Minibinder design against a STAS/SEC14 domain-containing protein

The target was a STAS/SEC14 domain-containing protein from Pseudomonadota.

Target sequence: MPFPAHGEFSLRVDGRLLIAELTGPWNIELVDRYRIEVAPFIKQLAPDGPWGQIAICHRSVLAPRDALQALADGARVLAGQYHRVAMAYVLPPEVEGHGIMESVFARMYAGFQAVECFETLASARDWTLAQIDAASMTP

Starting binder: GMTWEEALNFLVYILIFLLDEGYITLDPNDPTLVRITRSMFRRLLPGYDEEDFKRFFEEVIEKLRNR

Predicted complex (target, then binder):
């Protein structure tokens, strides 16, 4: 049963943004590792109010259904309990699966997590910060 | 590195999702299916050649048909 994790990621905080570098394709074992590694960053960000995440995607963004479901389950917790107000994907055209996965992410997060895909980090950052600002103004 | 069987199963898992959601068809000439399979084969099994890819692709199609 144990399958090695495939794909790579790294995480850093930039103000109210959690920046992820993600190199796919990826599997559910990588999502499991992400859940462990993201925890201290959530503890850093969530107490101070709304925050957002940007995933900068490299190589491939394709993943099997079980990995995508695990990611969606985690996203429900982050959005519902830990104040993540925006999820942005940087998906330039050279990333394998970019057109397919734009549609998949939109459906996957529908109803609980604001999500958008962008070709550049700059546009993802602008949108994500705008989402955070809007959420911070809500009484 | 991945073994042949590990790469086959990983890719088939991805492709089953894409097939079930309508992003690819089971036609061996479907350009999206061929392109994704070839790209993944080269990435996951870099020591293999085009003759090996033909065998790998046949195995992928067989697994998708019998899913």
């Amino acid at each position: 049963m144990p399958f090695p994790a495939h794909g790579e990621f790294s995480l850093r905080v930039d103000g109210r943004l959690l920046i992820a570098e993600l190199t796919g394709p990826w599997n559910i074992e990588l999502v499991d590792r992400y859940r462990i590694e993201v925890a201290p960053f959530i503890k850093q960000l969530a107490p101070d109010g709304p925050w957002g995440q940007i995933a900068i995607c490299h190589r491939s963004v394709l993943a099997p259904r079980d990995a995508l479901q695990a990611l969606a389950d985690g996203a429900r917790v982050l959005a519902g309990q830990y104040h993540r107000v925006a999820m942005a994907y940087v998906l330039p055209p050279e990333v394998e699966g970019h057109g397919i996965m734009e549609s998949v992410f939109a459906r996957m997060y529908a109803g609980f997590q604001a999500v958008e895909c962008f070709e550049t980090l700059a546009s993802a950052r602008d949108w994500t910060l705008a989402q955070i600002d809007a959420a911070s103004m809500t009484p | 590195g991945m073994t042949w069987e590990e790469a086959l199963n990983f890719l088939v898992y991805i492709l089953i999702f894409l097939l079930d959601e309508g992003y690819i068809t089971l036609d061996p000439n479907d350009p999206t299916l061929v392109r994704i399979t070839r790209s993944m084969f080269r990435r996951l099994l870099p020591g293999y050649d085009e003759e090996d890819f033909k065998r790998f692709f046949e195995e992928v199609i067989e697994k998708l048909r019998n899913r």

All structures and outcomes here were predicted computationally, and none was tested by experiment.

Round 1. R35V left predicted affinity about level. Arg35, in the binder's second helix, had only grazed the target's Glu96, and valine found no lasting partner, so the position appeared to contribute little. The starting design remained the reference.

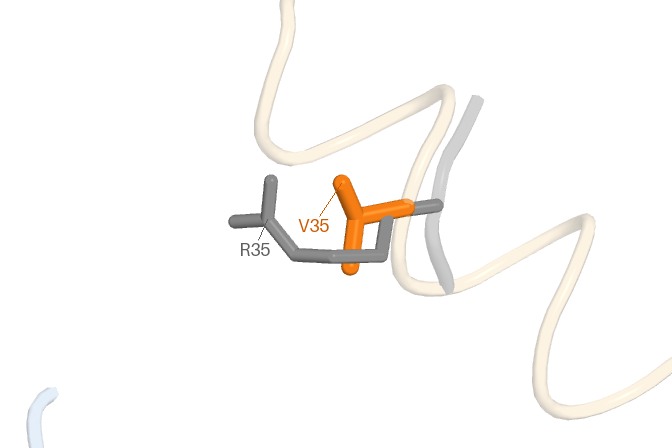
R35V, with no target residue near enough to draw; close-ups show the old side chain in gray, the new in orange and target residues in blue. In every panel, a dashed line is a polar contact in that particular model; some don't hold up in repeat predictions, and the text doesn't count them.

Round 2. With N9Q and Y13E together, computed binding went up, and this design became the reference. Both sat in the binder's first helix. Position 9 had no steady contact either way, while Glu13 only brushed the target's Pro64, against which tyrosine had packed. The binder's Leu44 newly reached the target's His6, but the contacts did not clearly explain the gain or separate the two changes.

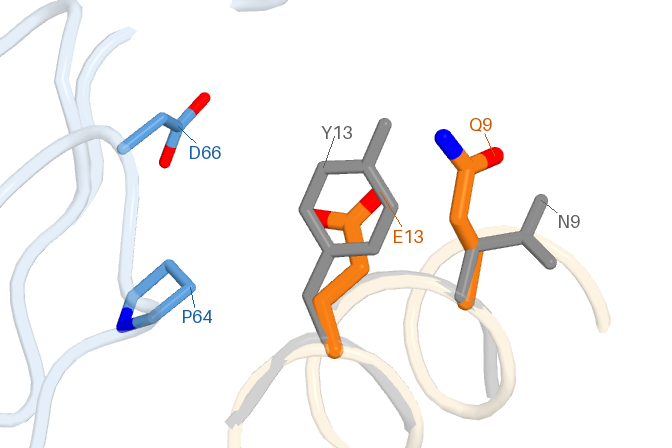
Y13E and N9Q, with the target's Pro64 and Asp66.

Round 3. E6D with F10P lowered predicted affinity. The binder's Phe10 had lain against the target's His6, Pro25, Trp26, Asn27 and Pro64, whereas proline reached only Phe3 and His6. The shorter Asp6 also loosened its position's contact with the target's Phe3. Lost aromatic packing and proline's strain on a helix were plausible causes, though neither change was tested alone.

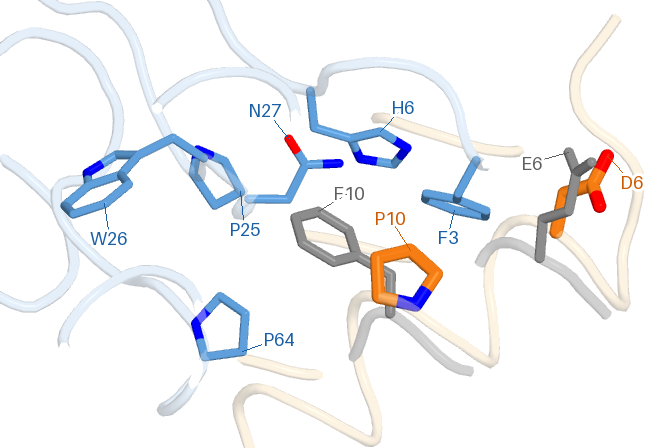
F10P and E6D, with the target's Phe3, His6, Pro25, Trp26, Asn27 and Pro64.

Round 4. E21K was expected to reduce affinity. Glu21, late in the binder's first helix, had formed salt bridges with the target's Arg65 and Arg107. Lysine held no steady contact, probably repelled by those arginines, and a new bridge from the binder's Asp20 to Arg65 did not compensate.

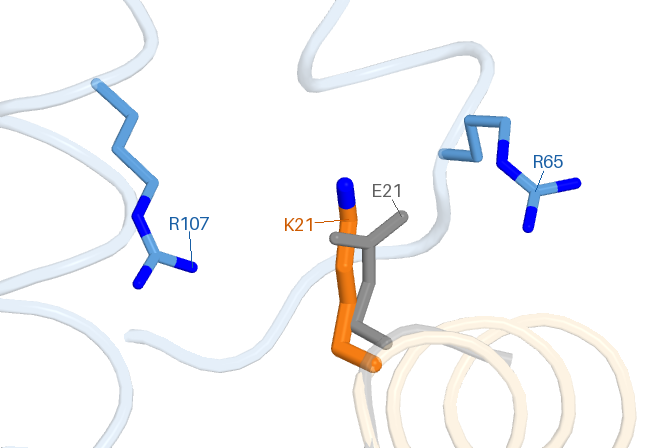
E21K, with the target's Arg65 and Arg107.

Round 5. Computed binding went down sharply with F17L and M40F. The binder's Phe17 had packed against the target's Arg65, Leu68 and Val104; leucine kept only Arg65. In the second helix, Phe40 retained methionine's contacts with the target's Pro25 and Leu62 and added Glu96. An underfilled hydrophobic patch at position 17 was a likely cause, but the bulkier Phe40 could also have contributed.

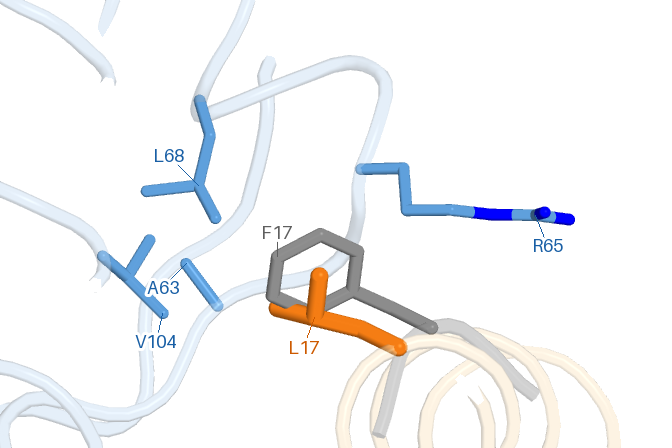
F17L, with the target's Ala63, Arg65, Leu68 and Val104.

Round 6. L44T brought a large fall in predicted affinity. Leu44, in the binder's second helix, had rested on the target's His6, and the variant could not be placed reliably on the target at all. Threonine, smaller, more polar and less suited to a helix, may have disturbed the binder's own packing.

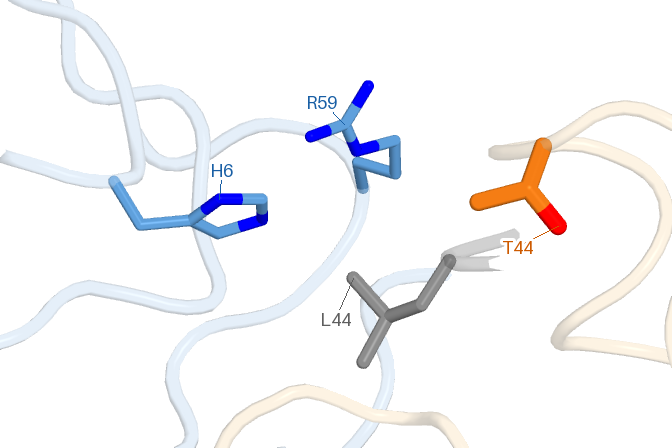
L44T overlaid on the earlier design's pose, with the target's His6 and Arg59.

Round 7. Predicted affinity fell with F10H. Histidine still met the target's His6, Trp26 and Asn27 but lost Pro25 and Pro64. This lone change suggested that a smaller, polar ring could not replace phenylalanine against the nonpolar prolines.

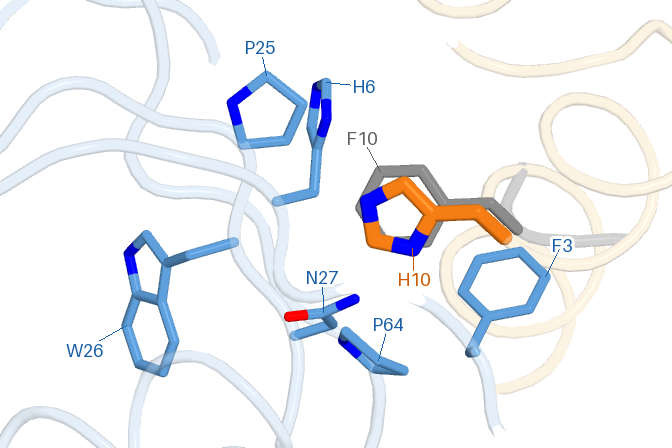
F10H, with the target's His6, Pro25, Trp26, Asn27 and Pro64.

Round 8. E21Y sent computed binding down. Tyrosine hydrogen-bonded to the target's Ser103 and packed on Val104 and Arg107, but gave up glutamate's salt bridges, while the binder's Tyr23 lost touch with Val104. Charge pairing appeared to be worth more here than added surface.

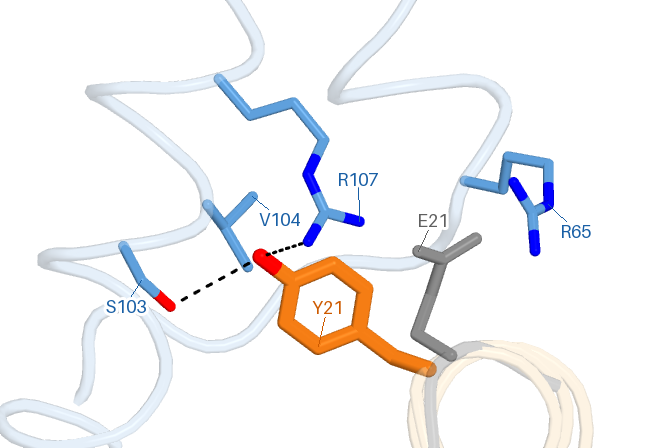
E21Y, with the target's Arg65, Ser103, Val104 and Arg107.

Round 9. D20W was expected to reduce affinity. The binder's Asp20 had only skimmed the target's Arg65, and tryptophan packed against it. However, the binder's Glu21 lost its bridge to Arg65, and its Tyr23 left the target's Val104. The large ring may have unsettled its neighbors while removing a useful negative charge.

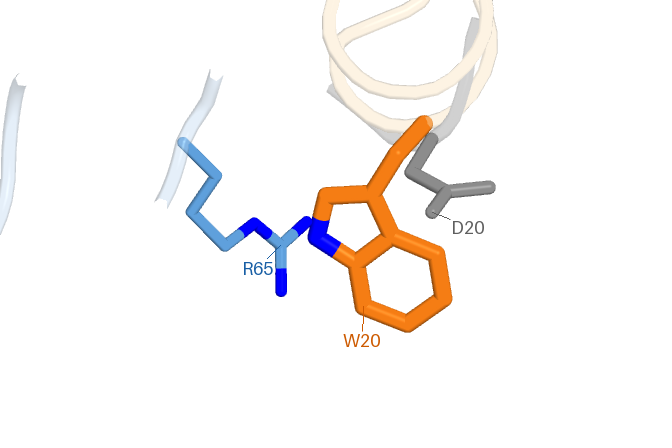
D20W, with the target's Arg65.

Round 10. With F10L and S39A, predicted affinity fell. Leucine kept the target's His6, Asn27 and Pro64 but missed Pro25 and Trp26. Alanine, in the binder's second helix, lacked the hydroxyl through which Ser39 had hydrogen-bonded to the target's Glu96. The binder's Glu13 also came close to the target's like-charged Asp66. Any of these could have mattered.

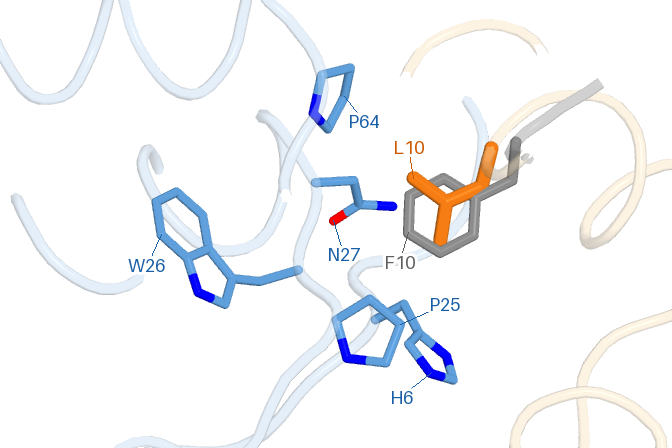
F10L, with the target's His6, Pro25, Trp26, Asn27 and Pro64.

Round 11. I16D raised predicted affinity and was carried into the reference. Ile16, in the binder's first helix, had made no steady target contact, whereas aspartate formed a salt bridge with the target's Arg65. The binder's Asp20, a helical turn away, joined in, while Glu21 released Arg65 and kept the target's Arg107. Giving each arginine its own acidic partners probably helped.

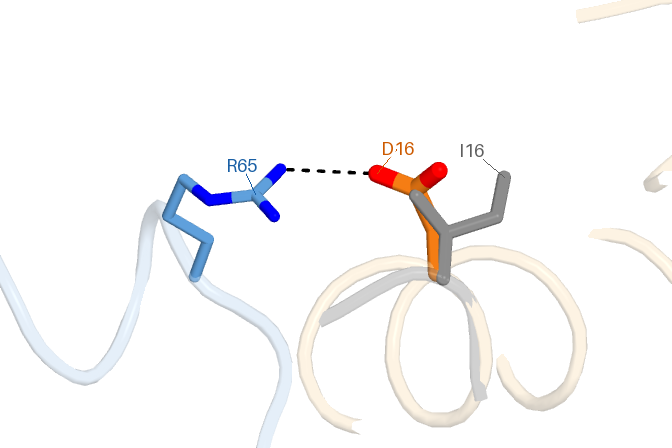
I16D, with the target's Arg65.

Round 12. Computed binding went down with L18Y. Tyrosine kept leucine's contacts with the target's Leu62 and Ile100, reached Met101 and hydrogen-bonded to the backbone of Ala63. Yet the binder's Ile14 lost Leu62 and its Glu13 lost the target's Pro64, suggesting that the extra bulk shifted the first helix.

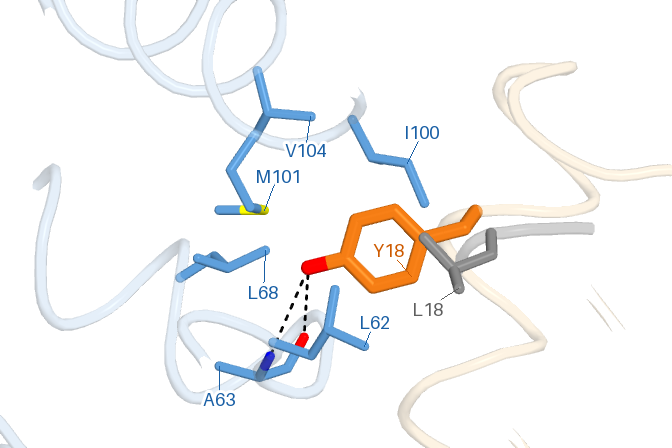
L18Y, with the target's Leu62, Ala63, Ile100 and Met101.

Round 13. E21A lowered predicted affinity. Alanine hardly reached the target's Arg107, so the salt bridge vanished, and the binder's Leu18 slipped off the target's Leu62 and Ile100. A new hydrogen bond from the binder's Tyr23 to Arg107 was not enough. As with lysine and tyrosine, the missing acid was the likely cause.

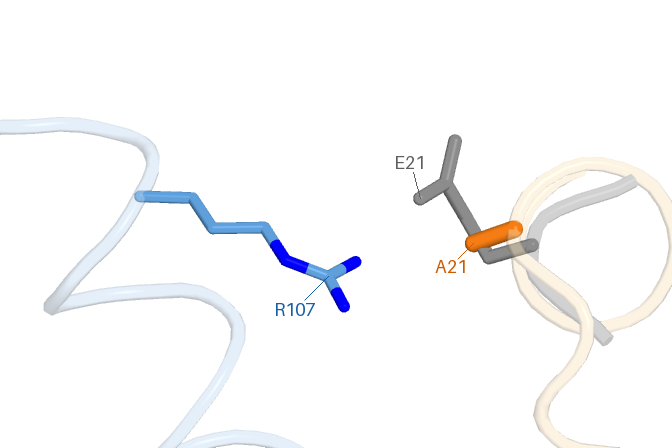
E21A, with the target's Arg107.

Round 14. Y23K was expected to enhance affinity, and it entered the reference. In the loop after the binder's first helix, lysine did what tyrosine had done, packing on the target's Ile100 and hydrogen-bonding to Ser103. Its hydrocarbon stem and polar tip suited both roles, but no contact was added and the binder's Leu18 lost Ile100, so the gain went unexplained.

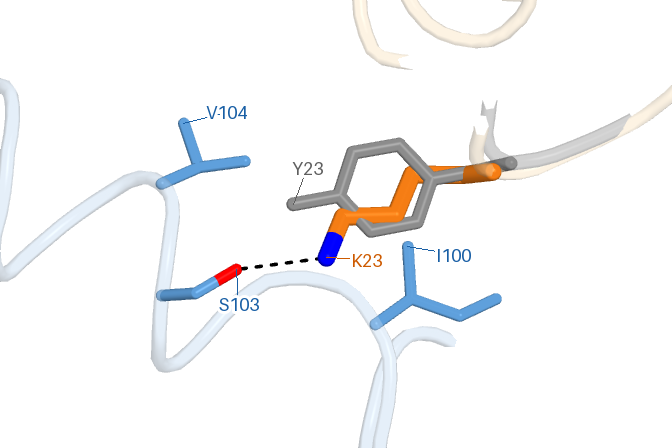
Y23K, with the target's Ile100, Ser103 and Val104.

Round 15. Computed binding went up with L44Y, which was also kept. The binder's Leu44 no longer had a steady target contact, while tyrosine packed on the target's Pro25. A ring against proline is a favorable pairing, and it apparently outweighed the binder's Met40 losing the target's Leu62 and its Glu6 losing Phe3.

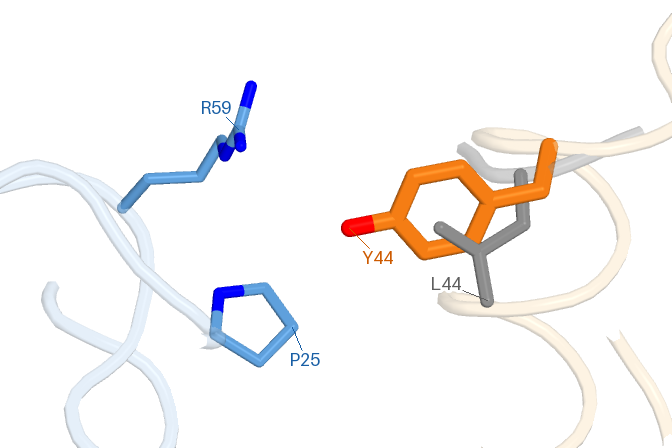
L44Y, with the target's Pro25 and Arg59.

Round 16. Predicted affinity fell steeply with I14N and F17M. The binder's Ile14 had covered the target's Leu62, Ala63 and Pro64; asparagine hydrogen-bonded to the Ala63 backbone but left Leu62. Met17 kept the target's Arg65 and Leu68 and traded Val104 for Met101. A polar group amid hydrophobic packing and the loss of a rigid ring could each have been costly.

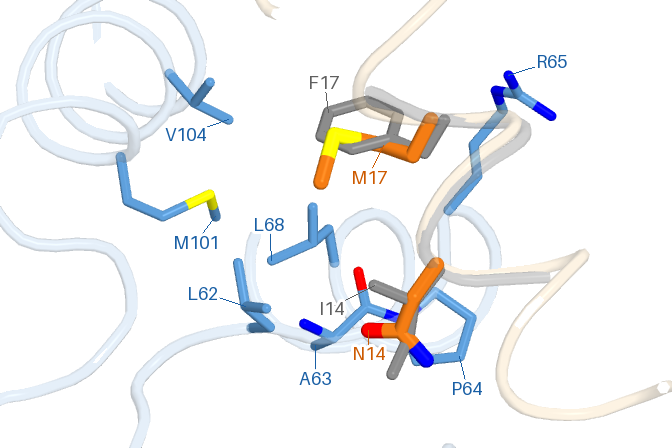
F17M and I14N, with the target's Leu62, Ala63, Pro64, Arg65, Leu68, Met101 and Val104.

Round 17. I36K with R43Q was expected to reduce affinity greatly. In the binder's second helix, Lys36 abandoned isoleucine's packing on the target's Leu62. Arg43 had packed on the target's Pro25 and Arg59, despite the latter's like charge, and formed a salt bridge with Glu96; glutamine kept only Arg59. The binder's Ser39 also lost its hydrogen bond to Glu96, so the paired changes seemed to loosen this whole helix.

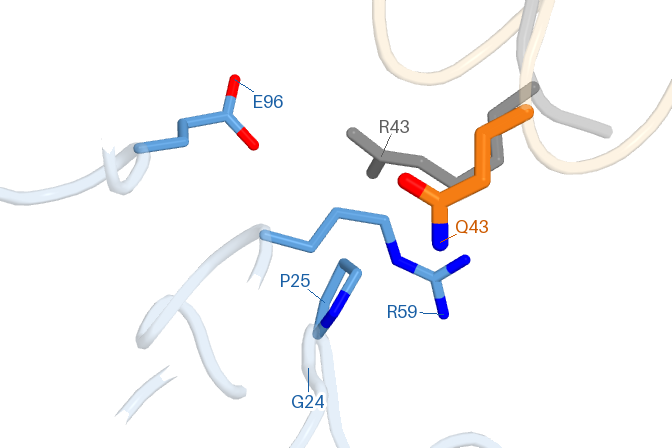
R43Q, with the target's Gly24, Pro25, Arg59 and Glu96.

Round 18. With F10S and R43A, computed binding went far down. Serine kept only a glancing contact with the target's His6 in place of phenylalanine's broad packing. Alanine scarcely reached the target's Arg59 and lost Pro25 and Glu96. The binder's Arg35 took up a salt bridge with Glu96, which evidently could not offset shortening side chains on both helices.

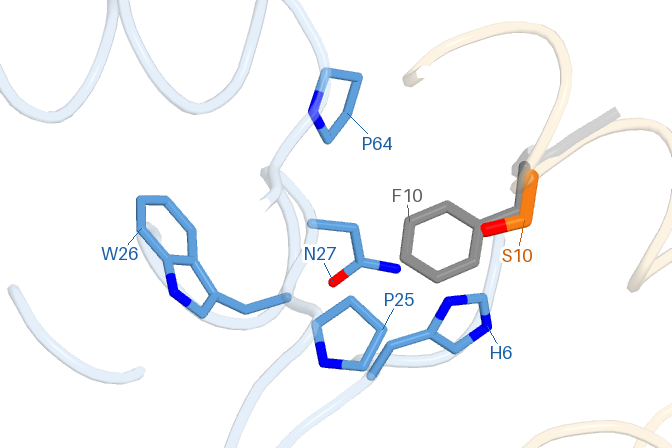
F10S, with the target's His6, Pro25, Trp26, Asn27 and Pro64.

The best design was the reference from round 15, carrying N9Q, Y13E, I16D, Y23K and L44Y. Its predicted affinity was far above the starting design's, and its interface was modelled with confidence.

Final binder: GMTWEEALQFLVEILDFLLDEGKITLDPNDPTLVRITRSMFRRYLPGYDEEDFKRFFEEVIEKLRNR

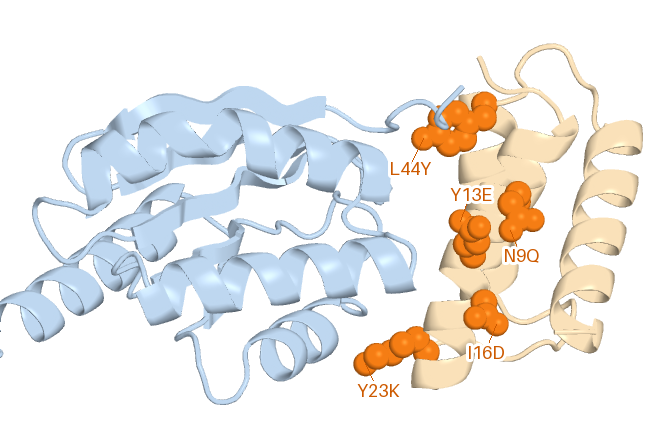
The final complex, with the target in pale blue, the binder in pale orange and side chains differing from the start as orange spheres.

Overall, the predictions favored a hydrophobic center flanked by matched charges. On the binder's first helix, they favored Phe10 against the target's His6, Pro25, Trp26, Asn27 and Pro64, Ile14 over Leu62 to Pro64, and Phe17 against Arg65, Leu68 and Val104, although positions 14 and 17 were only changed in pairs. Acids suited binder positions 16 and 20, facing the target's Arg65, and position 21, facing Arg107. Lysine was preferred to tyrosine at position 23, beside the target's Ile100 and Ser103.

On the second helix, the predictions favored Tyr44 against the target's Pro25. They also supported keeping the binder's Ile36 on the target's Leu62, Met40 on Pro25, and Ser39 and Arg43 paired with Glu96, again on evidence from paired changes only. They argued against smaller or polar residues at binder position 10, removing the acid at 21, large rings at 18 or 20, and threonine at 44. Added contacts tended not to improve computed binding when they came at the expense of existing packing or salt bridges.